# A helical minibinder against a sunflower polygalacturonase

The target is a sunflower (Helianthus annuus) protein annotated as a polygalacturonase, possibly just one domain of it. Its site is a face of neighboring strands and loops, largely hydrophobic, with acidic residues toward one side.

Target sequence: MAVLATLNLHGNRISGKLPATLMNSSISILNLSRNAIEGNIPDVFGPRSYFMMMDLSHNNLKGPIPKTITSATYIGHLDLSYNHLCGAIPAVSWFEHLEASSFVNNDCLCGKPLKSC

Starting binder, 82 residues: SIADESAEIVRQFIEEKGFGARRLYYLIAGFVRRMVKFGISREEIEEFAEKALAAARELGGSKEEIEKLREKIRELIEELMQ

All structures and outcomes here were computed, and no affinity was measured.

The binder met the target mainly through helices 1 and 2. At each step, a script made mutations in the current lead, which was replaced only when predicted binding improved.

## Helix 2 and the target's loops

Consider first K17Q/Y26M, which worsened predicted binding. In helix 1, K17 had formed salt bridges with target D55 and D79, whereas neutral glutamine found no steady partner. In helix 2, M26 kept the tyrosine's contact with target H97 and added G76. The lost charge pairing seemed the likelier cause.

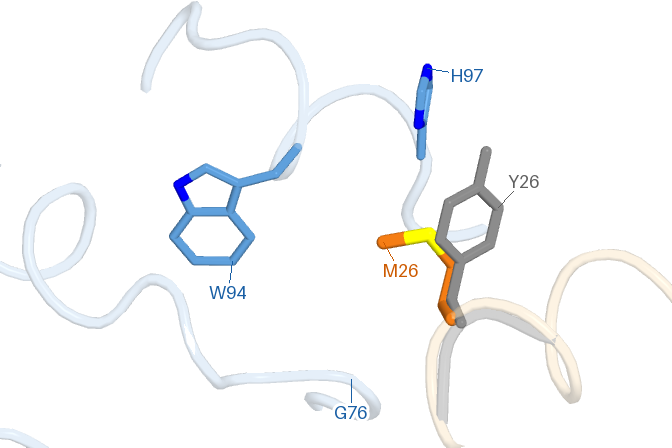
Y26M near target G76, W94 and H97, with the old side chain gray, the new one orange and target residues blue. The close-ups each come from a single predicted structure, whose polar contacts are dashed; the text counts only contacts that most of the models share.

Once I2E/R34K was made, the modelled interaction strengthened, and this became the current lead. E2, in helix 1, still rested against target V3. K34, in helix 2, kept arginine's packing and its hydrogen bonds to the target backbone at V3 and Y50, but not at A2. These contacts did not explain the gain.

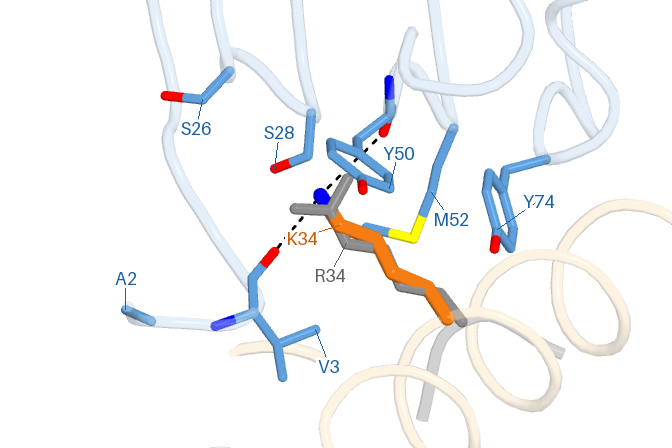
R34K beside target A2, V3, Y50, M52 and Y74.

Scoring K34R/K37E suggested poorer binding. R34 made the same contacts as lysine, while E37, a turn further along, almost lost the hold K37 had on target Y74. Glutamate's shorter chain may have covered that ring less well.

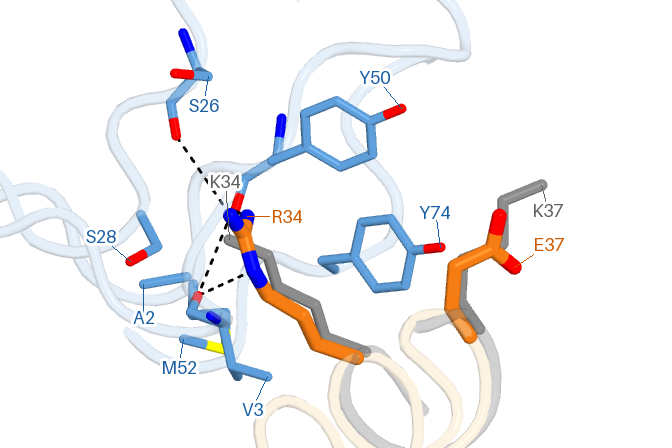
K34R/K37E near target V3, Y50, M52 and Y74.

G30A/K34R/M81S left predicted binding about the same. A30, in helix 2, only grazed the target, and position 81 in helix 4 had no steady contact. R34 shifted toward target L4 and lost Y50 and Y74, while binder E16 gained a hydrogen bond to target N31, perhaps compensating.

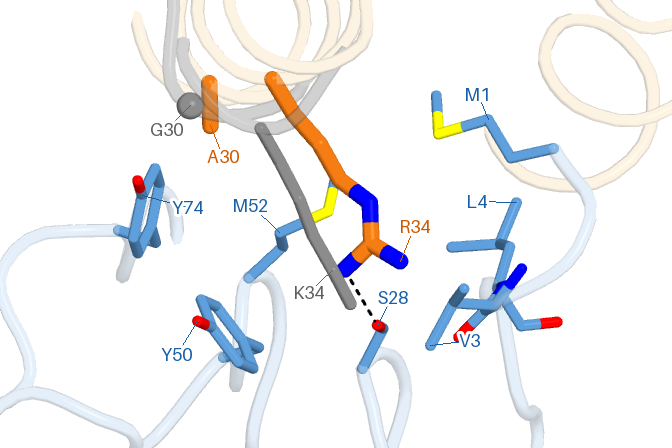
K34R/G30A near target V3, L4, Y50, M52 and Y74.

## Helix 1 and the surrounding framework

With I9E/G30A/F38M, the modelled interaction grew stronger, giving a new lead. In helix 1, position 9 traded packing on target L4 and I29 for a hydrogen bond to T6. Alanine's methyl at position 30 settled against target M52, which glycine had only brushed. M38, at the end of helix 2, lay on target M1 and V3 rather than V3 and Y50. Any of these could have helped.

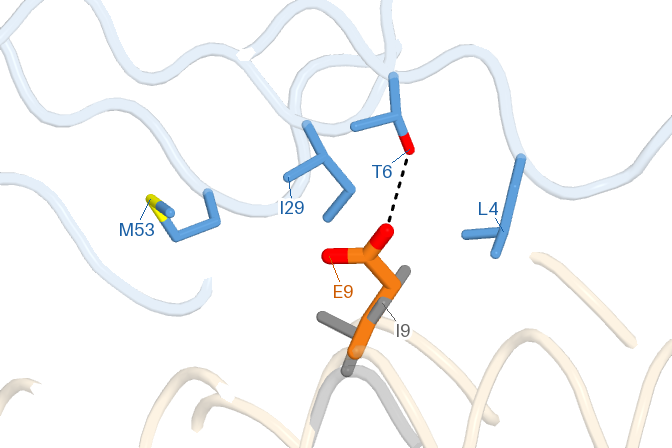
I9E among target L4, T6, I29 and M53.

Scoring S6A/A29R/K34R suggested better binding, and these mutations were carried forward. A6 barely reached the target, and R29 had no steady partner. R34 packed on target Y50, M52 and Y74 but gave up V3, while neighboring R33 gained a hydrogen bond to the backbone of target T73. K34R had now accompanied a loss, a tie and a gain, so its own value remained unclear.

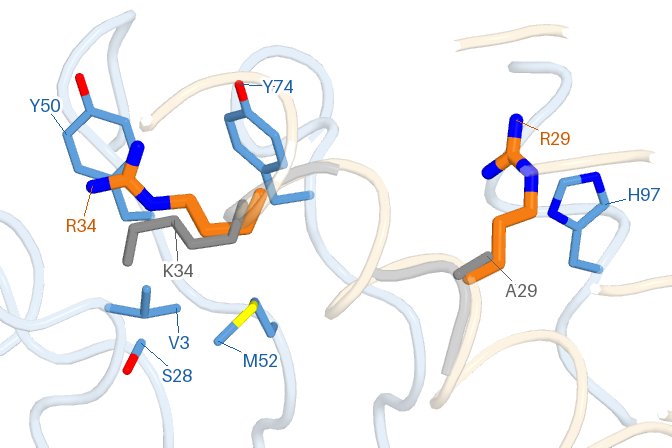
K34R/A29R with target V3, Y50, M52, Y74 and H97.

Next came A52V/R57K, which left predicted binding essentially unchanged. Both positions lay in helix 3 and made no steady target contact before or after.

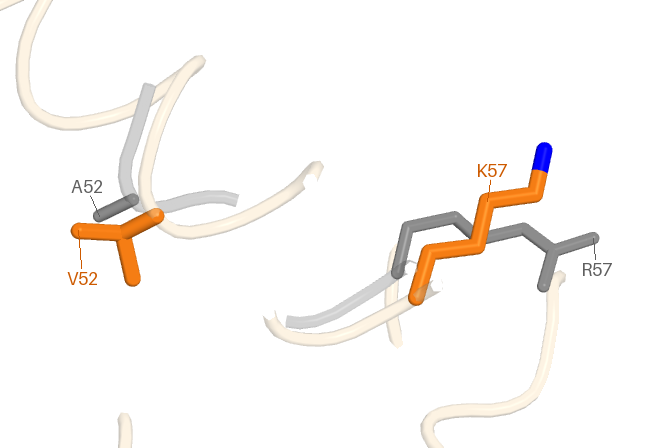
A52V/R57K, with no target residue close enough to draw.

Once E16S/I28L/V32A was made, the modelled interaction was roughly preserved, so the lead stayed. S16 lost the hydrogen bond to target N31 but also removed a negative charge near target D55, effects that may have cancelled. Positions 28 and 32 in helix 2 remained off the interface.

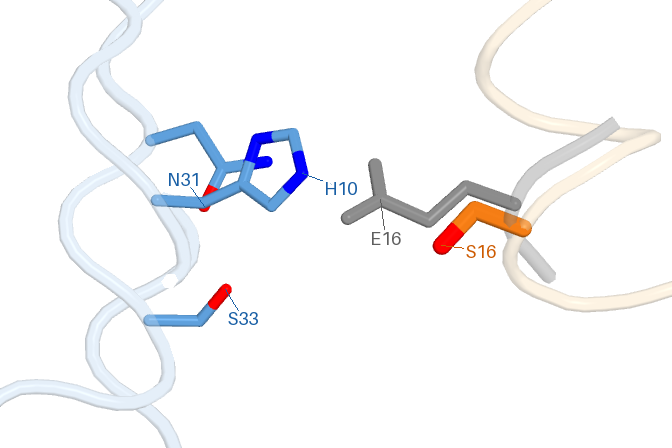
E16S near target H10, N31 and S33.

## Charges and aromatic rings across the face

Scoring R23E/A30D suggested far poorer binding, and the binder could no longer be placed with confidence. In helix 2, R23 had formed a salt bridge with target E99, and A30 had sat against target M52. Glutamate would probably repel E99, and aspartate would push a charge into a hydrophobic spot. Either might have been enough.

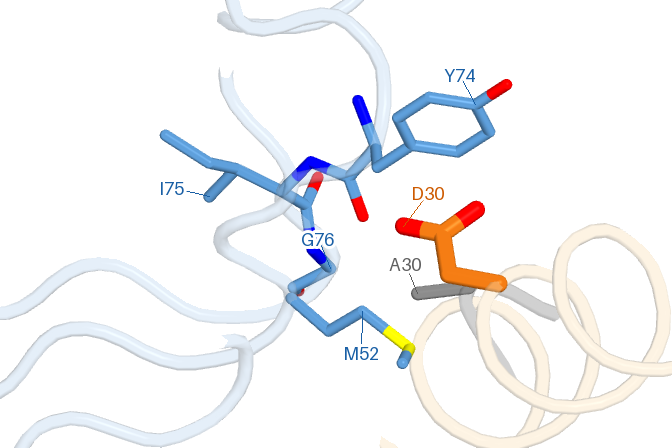
A30D beside target M52, Y74, I75 and G76.

Consider G20S/K37E/M81S, which made little difference to predicted binding. Loop residue S20 just brushed target E99, and S81 stayed clear of the target. E37 replaced lysine's packing on target Y74 with a hydrogen bond. Glutamate was tolerated here, so any earlier cost probably depended on its surroundings.

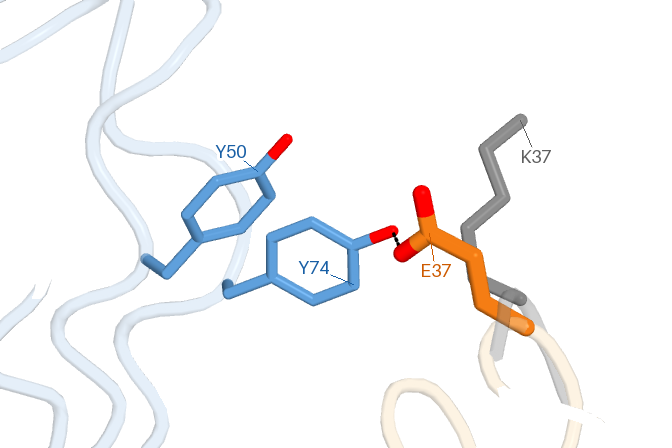
K37E near target Y50 and Y74.

With F13N/E16T/R33N, the modelled interaction weakened. In helix 1, F13 had packed on target H77, which asparagine hardly reached, and T16 lost the bond to target N31. N33 let go of target T73 and Y74. Since losing E16 had been tolerated before, positions 13 and 33 were the stronger suspects.

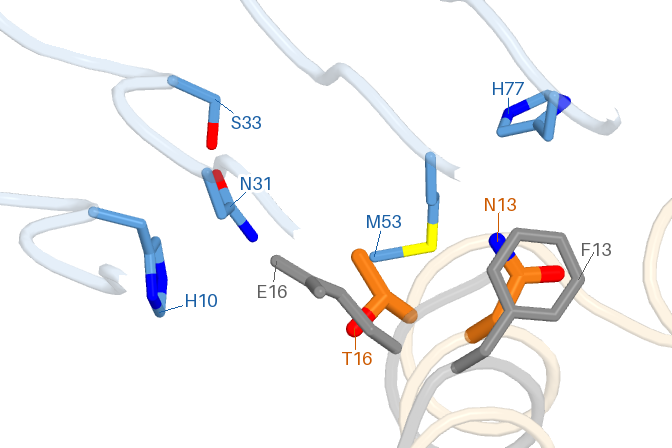
E16T/F13N facing target N31, M53 and H77.

Scoring Y26S/M38F pointed to poorer binding. S26 hydrogen-bonded to the backbone of target G76 but gave up the tyrosine's packing on H97. F38 touched target M1, A2 and V3, as methionine had, although binder E2 and M35 lost contacts with V3. The missing tyrosine ring or the stiffer residue 38 could have been responsible.

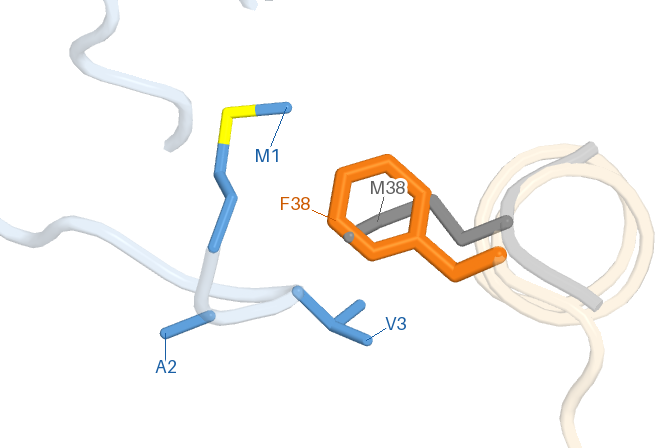
M38F against target M1, A2 and V3.

## The target's acidic patch and N-terminal edge

K17R/F31Q made predicted binding far worse. R17 kept the salt bridge to target D55 and leaned on H77, but lost D79. In the middle of helix 2, F31 had covered target L4, I29 and M52, whereas glutamine retained only M52. A polar amide was probably a poor match for that hydrophobic patch, though arginine may have shared the blame.

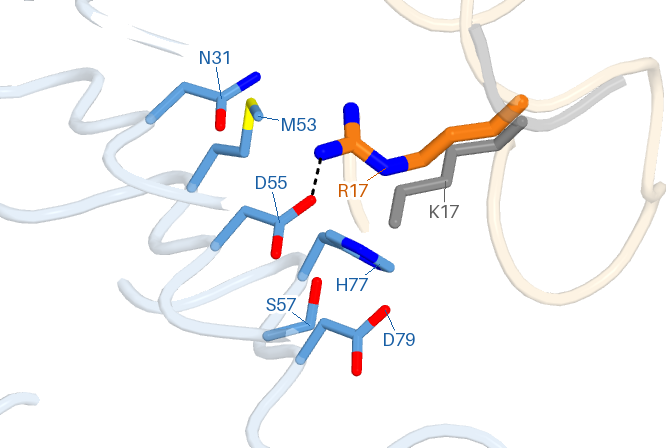
K17R near target D55, H77 and D79.

Once K37E/R42P was made, the modelled interaction stayed about level with the current lead. E37 packed on target Y74, as lysine had, and also hydrogen-bonded to it. Position 42, in helix 3, had no steady target contact with either side chain.

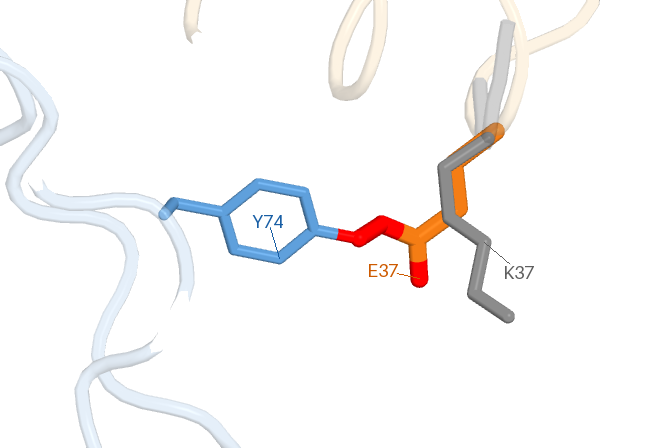
K37E beside target Y74.

Scoring E9V/L27P/I40A suggested weaker binding. V9 still touched target I29 but could not hydrogen-bond to T6, and loop residue A40 no longer reached target V3. P27 kept leucine's contact with target M53 and added G76, but a proline within helix 2 may have strained it.

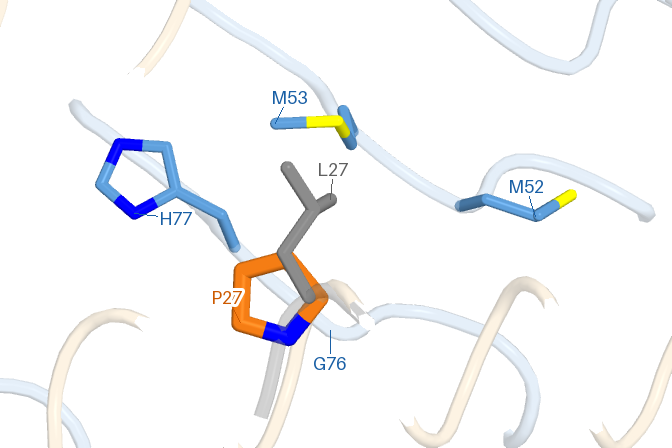
L27P near target M52, M53, G76 and H77.

Consider E2L/F13S/R33H, which sharply worsened predicted binding. L2 spread across target A2, V3 and L4 but lost the hydrogen bond that E2 had by then formed to the V3 backbone. S13 scarcely reached target H77, and H33 lost target T73 and Y74. Replacing F13 and R33 together had again gone with a decline, plausibly because shorter side chains could not span those gaps.

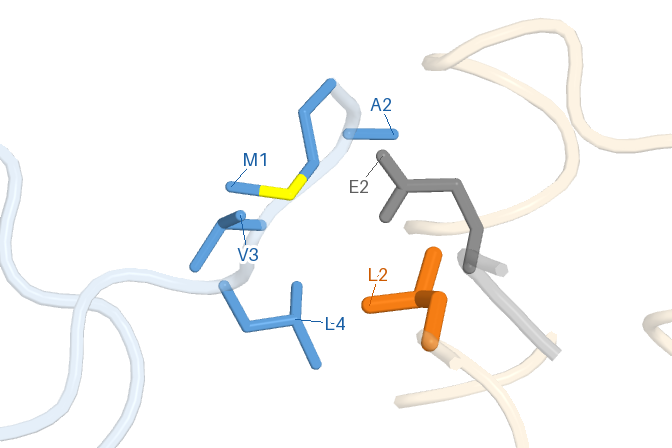
E2L alongside target M1, A2, V3 and L4.

With K17I/M38K, the modelled interaction was greatly weakened. Uncharged I17 could not form salt bridges with target D55 and D79. K38 left target M1 and A2 and only skimmed V3, probably because its charged tip suited that hydrophobic edge poorly.

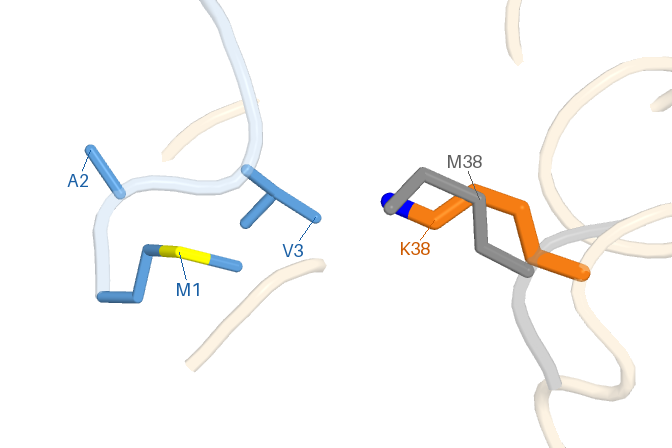
M38K near target M1, A2 and V3.

## What this target wants from a binder

The best design came from step 6 and carried I2E/S6A/I9E/A29R/G30A/F38M, with arginine restored at position 34. It was predicted to bind far better than the start, with a confidently modelled interface.

Final binder: SEADEAAEEVRQFIEEKGFGARRLYYLIRAFVRRMVKMGISREEIEEFAEKALAAARELGGSKEEIEKLREKIRELIEELMQ

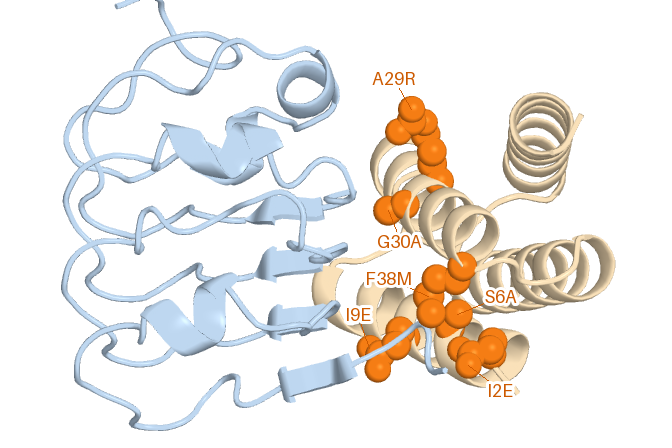
The final complex, with the target pale blue, the binder pale orange and side chains that differ from the start as orange spheres.

Because mutations always came in groups, the role of each position remains an inference. The predictions favored a hydrophobic center, with binder F31 over target L4, I29 and M52, a small A30 against M52, L27 on M53, and M38 and I40 at the target's N terminus. They also favored aromatic rings at binder positions 13 and 26, against target H77 and H97.

Around that center, they favored lysine at 17 for target D55 and D79, and arginine at 23 for target E99. Long, basic side chains suited positions 33 and 34 beside target Y74, while glutamates at 2 and 9 offered hydrogen bonds to the target's V3 backbone and T6. Position 16 and the tested positions off the interface appeared more forgiving, as did 37 in the final background.

The predictions argued against replacing K17, even with arginine, putting an acid opposite target E99, or shortening binder residues 13, 26 and 33. They also disfavored proline within helix 2 and polar or charged side chains at binder positions 30, 31 and 38.